# Design review: an antibody Fv against a CDI immunity protein

The binder covers a mostly helical surface of a CDI immunity protein domain-containing protein from Gammaproteobacteria, where charged side chains mix with exposed nonpolar ones. All structures and binding outcomes here are computed predictions, not measurements.

Target sequence: MDKIYNELFSQSFPSDEQLVEFALKRHGYCMDNGYYGVTYPDDLDEYEREVEGQCIPEGMLRINYWDGSENESLVSERDYLSALKNYLTRKGNKELARCLTAA

Starting design: VH: QVQLVQSGAEVKKPGASVKVSCKGSGYTSTVYIIHWVRQAPGQRLEWIGEIIPFNGATKYNQKFKGRVTLTVDISASTAYMELSSLRSEDTAVYYCARFVSPGTPDIWGQGTLVTVSS VL: DVVMTQSPLSLPVTPGEPASISCRSSQSLVDEFGFNDLNWYLQKPGQSPQLLIYGASNRYSGVPDRFSGSGSGTDFTLKISRVEAEDVGVYYCMQDLETPFTFGQGTKVEIK

Folding the sequences together gives this model.
Amino acid sequence: MDKIYNELFSQSFPSDEQLVEFALKRHGYCMDNGYYGVTYPDDLDEYEREVEGQCIPEGMLRINYWDGSENESLVSERDYLSALKNYLTRKGNKELARCLTAA
Amino acid sequence: QVQLVQSGAEVKKPGASVKVSCKGSGYTSTVYIIHWVRQAPGQRLEWIGEIIPFNGATKYNQKFKGRVTLTVDISASTAYMELSSLRSEDTAVYYCARFVSPGTPDIWGQGTLVTVSS
Amino acid sequence: DVVMTQSPLSLPVTPGEPASISCRSSQSLVDEFGFNDLNWYLQKPGQSPQLLIYGASNRYSGVPDRFSGSGSGTDFTLKISRVEAEDVGVYYCMQDLETPFTFGQGTKVEIK
């Protein structure tokens, strides 16, 4: 999981500031034609829920990442926030990491 | 460019309160911590506390014994520091600041002189 | 609280000569990831503090390369290789390992 999160967070978009903002707003994002991204339950539109049958349980979110092939995983929001905090702290971004502690 | 612009100088009597404003501009995000620091004449800089604008979470220097209150008005992009039960030793220049992070600058307000005299 | 102690407190210098300022902390400033949480600020007369060095040794954007920081744990040094007239002011070290964040007493650098 740590390798997966490092791959997800280290892309050129979103920036560290944007990663924190999206996490606090619980607002998903995607990039590189959907190879990377995060989807919260409330990000799914009517077509995705009703026609495609997508469901993300409460307290979970979906991550998309590339490791030589397309992947997606459901992860708990708690684990995602912890991973983002650790990622920011390891690169010396203490001020942004401290914002996630209060969330 | 990101700036922090503070309210003007204040003269107060002992026992009064003062509220200093700190307005951010340049599209300041709500996820950056706003710190408050003061400097009495001829003395070192002293950290007062911090607030996260997104949710209003605070930490305070215990030296102020609950006399300081930090708040934020997100819609106005403005942080506030209120210091109560003023004493003559509270005479200082009060700064708001954002501290450096990778990809973001270290930014300080211009300072607000608060003079407490009888 | 972490006590920060600077030396010297007053440093008269001749332009073109080097200057060195020491900062010591009452406890190690190494965080759980191995970073030294020590910063250096310059406060020029009548101005707000401005950052010079963060993380003990990283020069802030726009800061001339005549400024350098070094040290680890509890003992840190700021060096100015050739002092210029615009470098006058009070230099502060600051720890941001734990709250309350604390500053040294300041070192006043002035032209003699």

Numbering is sequential along each chain. Binder residues are marked heavy or light, and unmarked residues belong to the target.

At the start, the first two heavy-chain loops cover E17, V20, E21, L24, K25, L96, R98 and C99, while CDR-H3 meets G92, N93 and E95. The light chain reaches T89, R90, K94 and R98.

## Candidate 1

According to the prediction, heavy I52->L/V100->L makes the binder better at holding the target. Heavy L52 rests against C99 as the isoleucine does, and heavy position 100 only grazes E95 with either side chain. Both changes replace a beta-branched residue with leucine, but the contacts do not explain the gain. Both are carried forward.

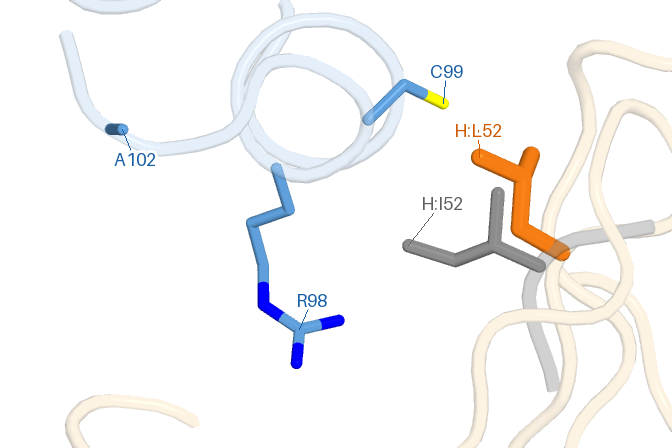
Heavy I52->L near target R98, C99 and A102, with the old side chain gray, the new one orange and target residues blue. Here and below, any dashes link polar atoms that lie close in one sampled model; the discussion ignores those that don't recur across predictions.

## Candidate 2

Heavy Y32->I/I33->K/F54->R with light L97->D, when placed in the best design so far, shifts predicted binding very unfavorably. The variant has no reliable pose. Beforehand, heavy Y32 hydrogen-bonds to E17, heavy I33 lies against R98 and C99, and heavy F54 covers L24 and K25, while light L97 makes no lasting contact. Losing the hydroxyl and putting positive charges near R98 and K25 are plausible costs. The changes are dropped.

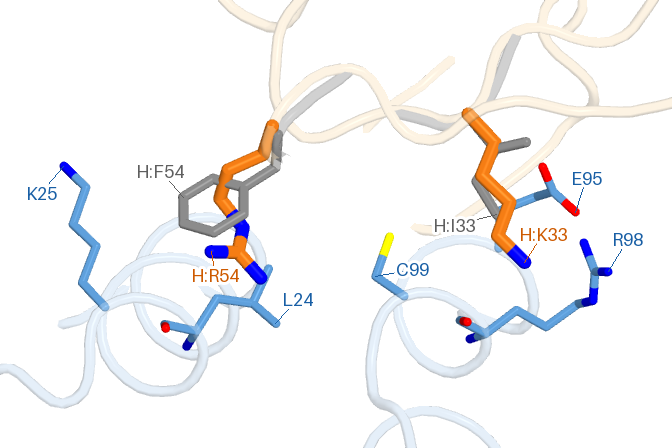
Heavy I33->K/F54->R, overlaid on the earlier pose, with target L24, K25, E95, R98 and C99.

## Candidate 3

Heavy T30->R with light F33->N is flagged for a predicted affinity loss. Heavy position 30, previously without steady contact, gains a salt bridge to E21 but also brings its positive charge close to K25. Light F33 spans N86, T89 and R90, whereas the smaller, polar asparagine keeps only T89. Repulsion, lost packing or both may outweigh the new bridge. Neither change is kept.

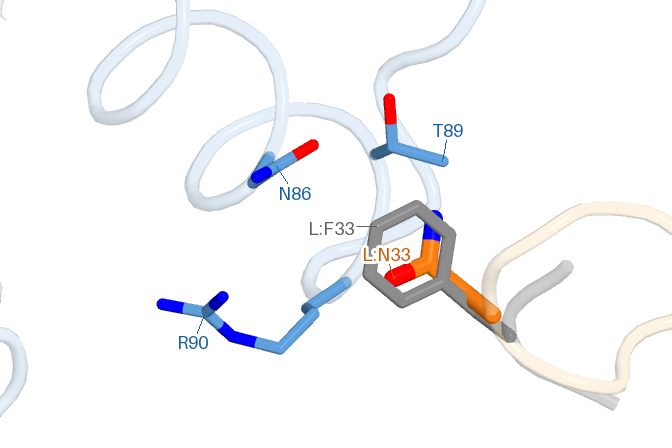
Light F33->N beside target N86, T89 and R90.

## Candidate 4

The light L97->Y/T99->D variant is predicted to bind the target better. In CDR-L3, a threonine that just brushes R98 becomes an aspartate that forms a salt bridge with it, and heavy E50 gains packing against the same arginine. Light position 97 has no steady contact either way. Charge pairing is a plausible contributor, though its effect is not isolated. Both changes are kept.

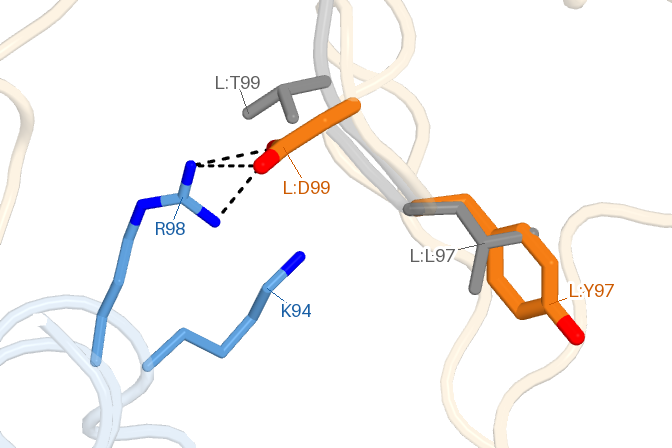
Light L97->Y/T99->D with target K94 and R98.

## Candidate 5

The binder is changed by heavy P102->Y/T104->S and light D31->S, and what follows for modelled binding is impairment. Heavy Y102 keeps the proline's packing on N93 and adds a backbone hydrogen bond. Heavy position 104 stays out of steady contact, and light position 31 loses a faint touch on T89. Elsewhere, heavy Y32 gains L96, but packing lapses between heavy I33 and C99 and between heavy E50 and R98. No single cause stands out, and the candidate is set aside.

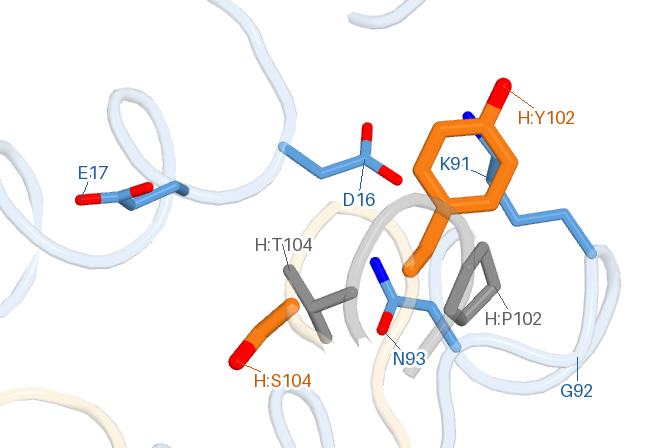
Heavy P102->Y/T104->S with target D16, E17, K91, G92 and N93.

## Candidate 6

According to the prediction, heavy Y32->H/L52->S/T104->Q with light D99->T makes the binder much worse at holding the target. Its placement is too uncertain to give new contacts. The replaced residues supply the heavy Y32 hydrogen bond to E17, heavy L52 packing on C99 and A102, and the light D99 bridge to R98; heavy T104 has no steady partner. Serine probably covers that nonpolar patch poorly, but the blame cannot be divided. Nothing is kept.

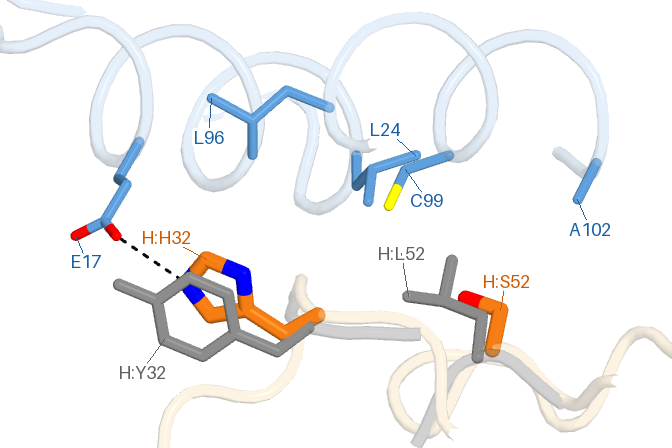
Heavy Y32->H/L52->S with target E17, L24, L96, C99 and A102.

## Candidate 7

Heavy T104->Q with light D99->T, placed in the best design so far, shifts computed binding unfavorably. The light-chain salt bridge to R98 fades to a glancing contact, and heavy position 104 remains unengaged. Packing of heavy E50 on R98 and heavy L52 on A102 disappears, while heavy Y27 gains a hydrogen bond to E17 and heavy Y32 reaches L96. The pair is dropped. Its milder loss suggests that heavy Y32->H, heavy L52->S or both add to the damage in candidate 6.

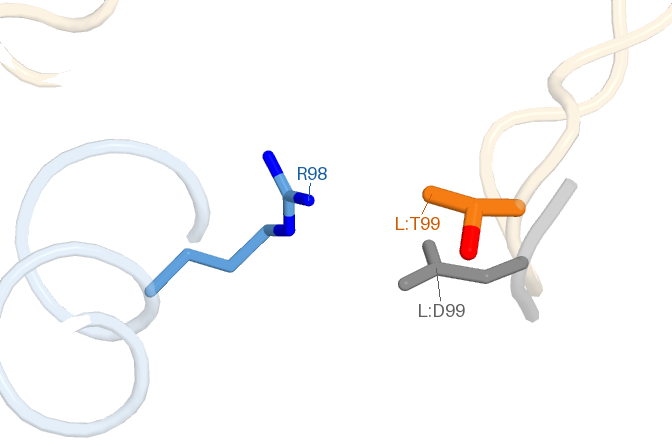
Light D99->T beside target R98.

## Candidate 8

Heavy E50->D/F54->L/L100->Y with light D99->L is flagged for a predicted affinity gain. The shorter heavy D50 and the uncharged light L99 both give up salt bridges to R98. Heavy L54 keeps L24 but releases K25, and heavy position 100 still only skims E95.

Elsewhere, heavy V31 gains packing on E17 and heavy Y32 on L96, and heavy S101 hydrogen-bonds to the E95 backbone. Packing on A102 is lost, but heavy K59 no longer crowds R98 with like charge. A better overall fit may outweigh the lost bridges, which are evidently dispensable in this setting. All four changes go forward.

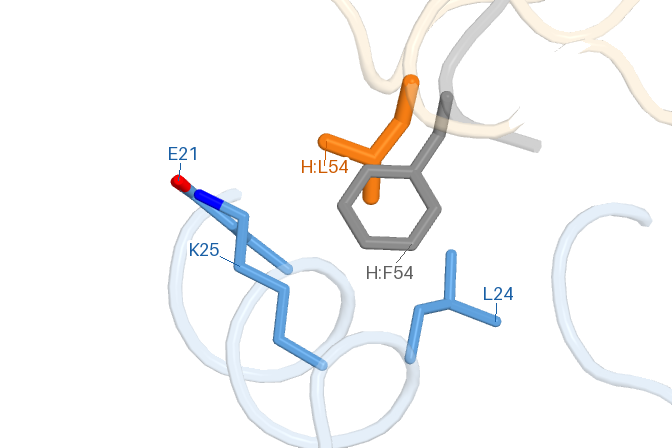
Heavy F54->L near target E21, L24 and K25.

## Candidate 9

The heavy D50->E/F99->L/P102->K variant is expected to bind worse. Heavy E50 restores its bridge to R98, and heavy L99 sits against E95 as the phenylalanine does. Heavy K102 keeps G92 but loses the proline's packing and backbone hydrogen bond with N93, and light F35 comes away from R90. The restored bridge apparently cannot offset the other effects, and the changes are dropped.

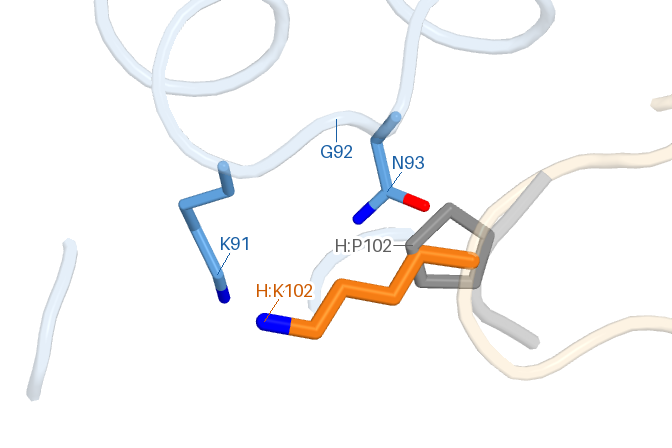
Heavy P102->K beside target K91, G92 and N93.

## Candidate 10

The binder is changed by heavy Y27->D/I33->L/P102->L, and the predicted result is enhanced binding. Heavy position 27 loses its hydrogen bond to E17, and heavy position 33 goes from packing on R98 and C99 to merely grazing them and E95. Heavy L102 gives up the backbone bond to N93 but extends its coverage from G92 and N93 to K91. That broader fit may explain the gain, though it is not tested alone. All three changes are kept.

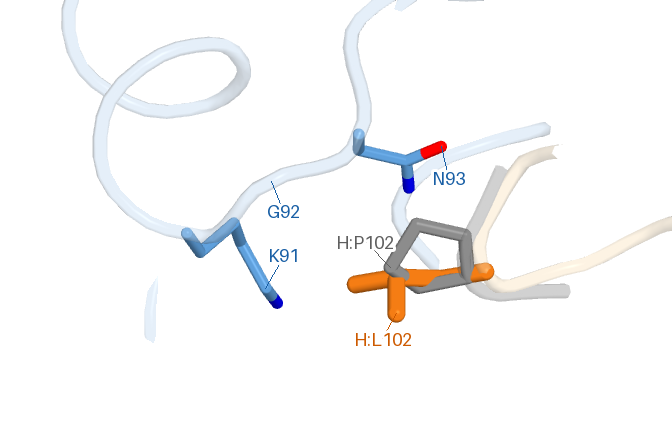
Heavy P102->L beside target K91, G92 and N93.

## Candidate 11

According to the prediction, heavy F99->Y/S101->R with light F101->L leaves the binder far less able to hold the target. No dependable pose emerges. In the best design so far, heavy F99 and heavy S101 lie against E95, the serine hydrogen-bonds to N93, and light F101 rests on R98. Arginine may be too bulky for the serine's place, but either aromatic change could also hurt. None is retained.

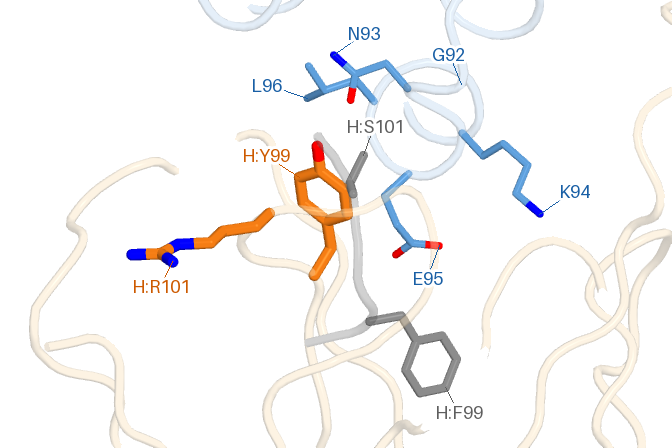
Heavy F99->Y/S101->R, overlaid on the earlier pose, with target G92 through L96.

## Candidate 12

Heavy L33->R with light F101->D, introduced into the best design so far, shifts predicted binding sharply for the worse. Unlike the loosely placed leucine, heavy R33 bonds to the side chain and backbone of E95, but it presses against the like-charged R98. Light D101 trades aromatic packing on R98 for a salt bridge, and heavy K59 gains a bond to the R98 backbone. Meanwhile, light D96 loses its bridges to K94 and R98. The new pairings may displace a more useful arrangement, and both changes are dropped.

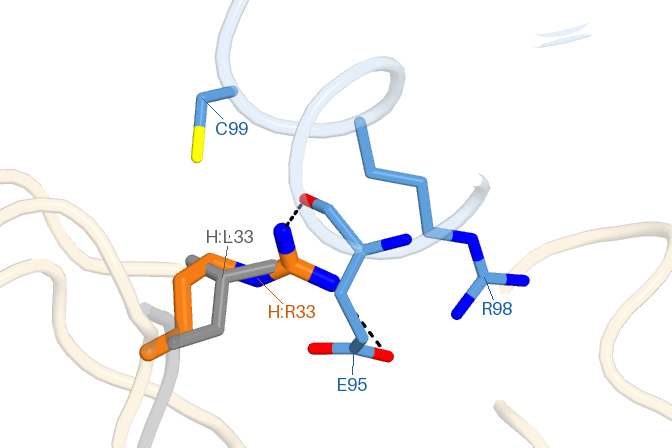
Heavy L33->R with target E95, R98 and C99.

## Candidate 13

Heavy N55->Y/A57->E is flagged for a large predicted affinity loss. In CDR-H2, heavy Y55 turns a faint contact with L24 into packing and a hydrogen bond to its backbone, while heavy position 57 still just brushes A102. Other heavy residues gain contacts with E17, K25 and C99, but heavy L102 leaves K91 and G92, and light D96 stops packing on R98. The binder may be favoring one side of the site at the other's expense. Neither change is kept.

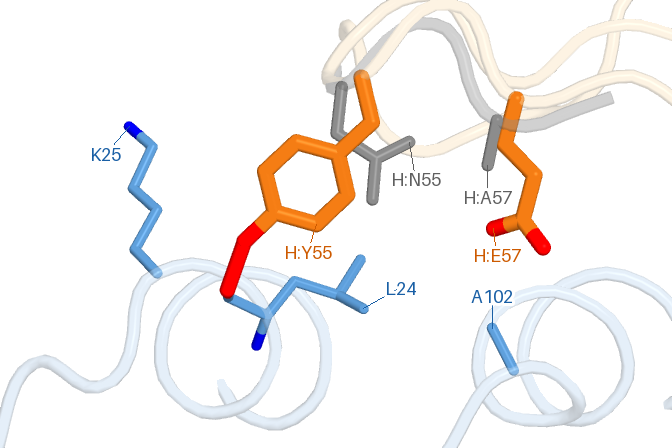
Heavy N55->Y/A57->E near target L24, K25 and A102.

## Candidate 14

The variant with heavy L33->R/L102->Y and light D96->S/F101->L is predicted to bind far worse, and it cannot be placed with confidence. Serine cannot reproduce the light D96 bridges to K94 and R98, and light L101 lacks the ring that rests on R98. Heavy R33 again adds positive charge near R98, while tyrosine replaces the leucine covering K91 to N93. Any of these could contribute, and all are discarded.

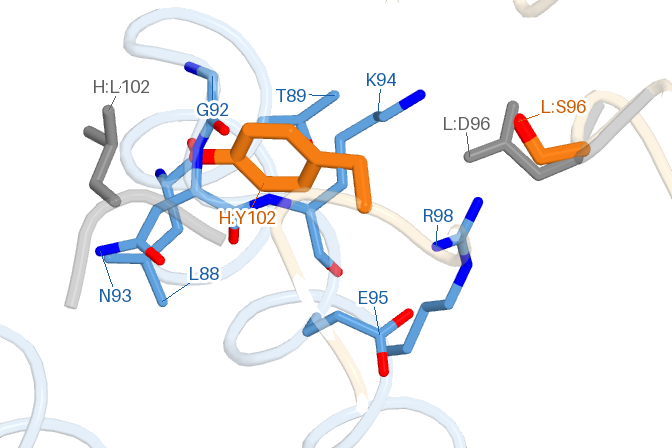
Heavy L102->Y and light D96->S, overlaid on the earlier pose, with target residues including G92, N93, K94 and R98.

## Candidate 15

The binder is changed by heavy Y32->F/L52->I, and what follows in the prediction is severe impairment, with no settled pose. Heavy Y32 lies against E17 and L96 and hydrogen-bonds to E17, and phenylalanine lacks its hydroxyl. Isoleucine at heavy position 52 contacts C99 in the starting design, just as leucine does now. The missing hydroxyl is therefore the likelier cause, although isoleucine may suit the present interface less well. The pair is dropped.

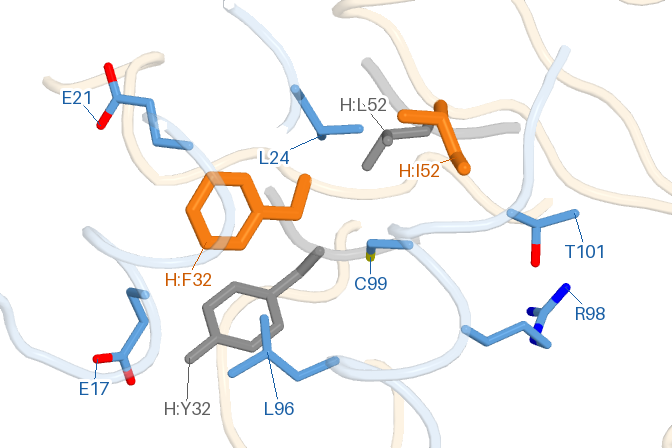
Heavy Y32->F/L52->I with target residues including E17, L24, L96 and C99.

## Candidate 16

According to the prediction, heavy V31->R/L52->M/L54->N with light D96->Y makes the binder much worse at holding the target. Its pose is uncertain, so only the old contacts offer clues. Heavy V31 fits against E17, E21 and L96, heavy L52 against C99 and heavy L54 against L24. Longer or more polar replacements may disturb that packing, and tyrosine removes the charge that pairs with K94 and R98. Nothing is carried forward.

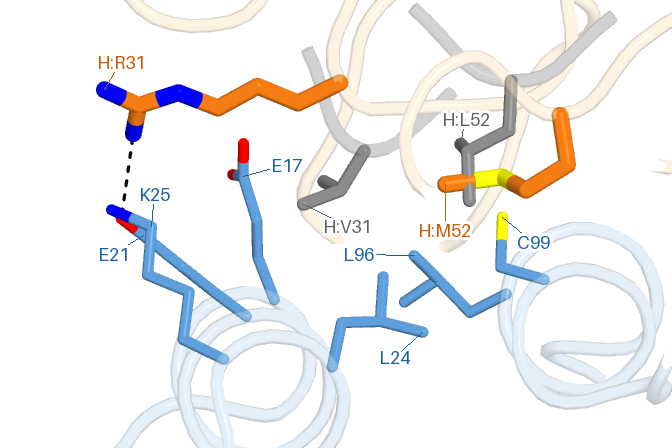
Heavy V31->R/L52->M with target E17, E21, L24, K25, L96 and C99.

## The resulting design and the target's preferences

The overall best is candidate 10, which has a confident modelled interface and far better predicted binding than the start. It carries heavy Y27->D/I33->L/E50->D/I52->L/F54->L/V100->Y/P102->L and light L97->Y/T99->L.

Final design: VH: QVQLVQSGAEVKKPGASVKVSCKGSGDTSTVYLIHWVRQAPGQRLEWIGDILPLNGATKYNQKFKGRVTLTVDISASTAYMELSSLRSEDTAVYYCARFYSLGTPDIWGQGTLVTVSS VL: DVVMTQSPLSLPVTPGEPASISCRSSQSLVDEFGFNDLNWYLQKPGQSPQLLIYGASNRYSGVPDRFSGSGSGTDFTLKISRVEAEDVGVYYCMQDYELPFTFGQGTKVEIK

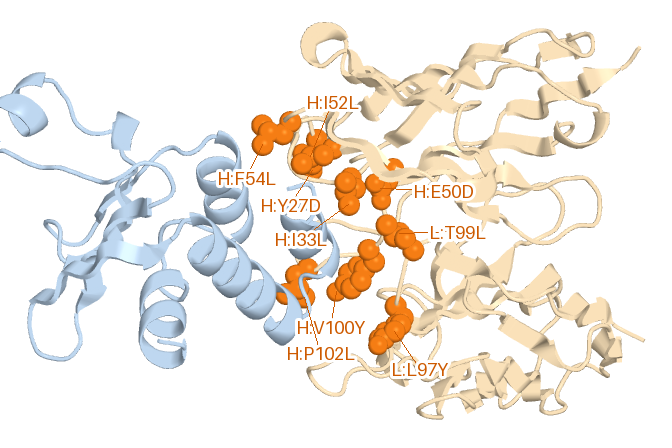
The whole final complex, with the target pale blue, the binder pale orange and side chains that differ from the start as orange spheres.

On the light chain, the predictions favor acids facing the target's basic residues: light D37 at K94, and light D96 between K94 and R98. They also favor keeping aromatic rings at light F33, across N86, T89 and R90, and at light F101, against R98.

On the heavy chain, they favor hydrogen-bonding side chains at heavy Y32 for E17, heavy H35 for E95 and the small heavy S101 for N93. Nonpolar packing comes from heavy V31 at E17, E21 and L96, heavy F99 at E95, heavy L52 at C99, heavy L54 at L24 and heavy L102 along K91 to N93. Since changes come in groups, these individual preferences remain inferences.

The predictions disfavor designs that add positive charge near K25 or R98, replace heavy Y32, or disrupt the pairings of light D96. A new salt bridge or hydrogen bond is a poor guide by itself, so each should be weighed against the contacts lost across the rest of the site.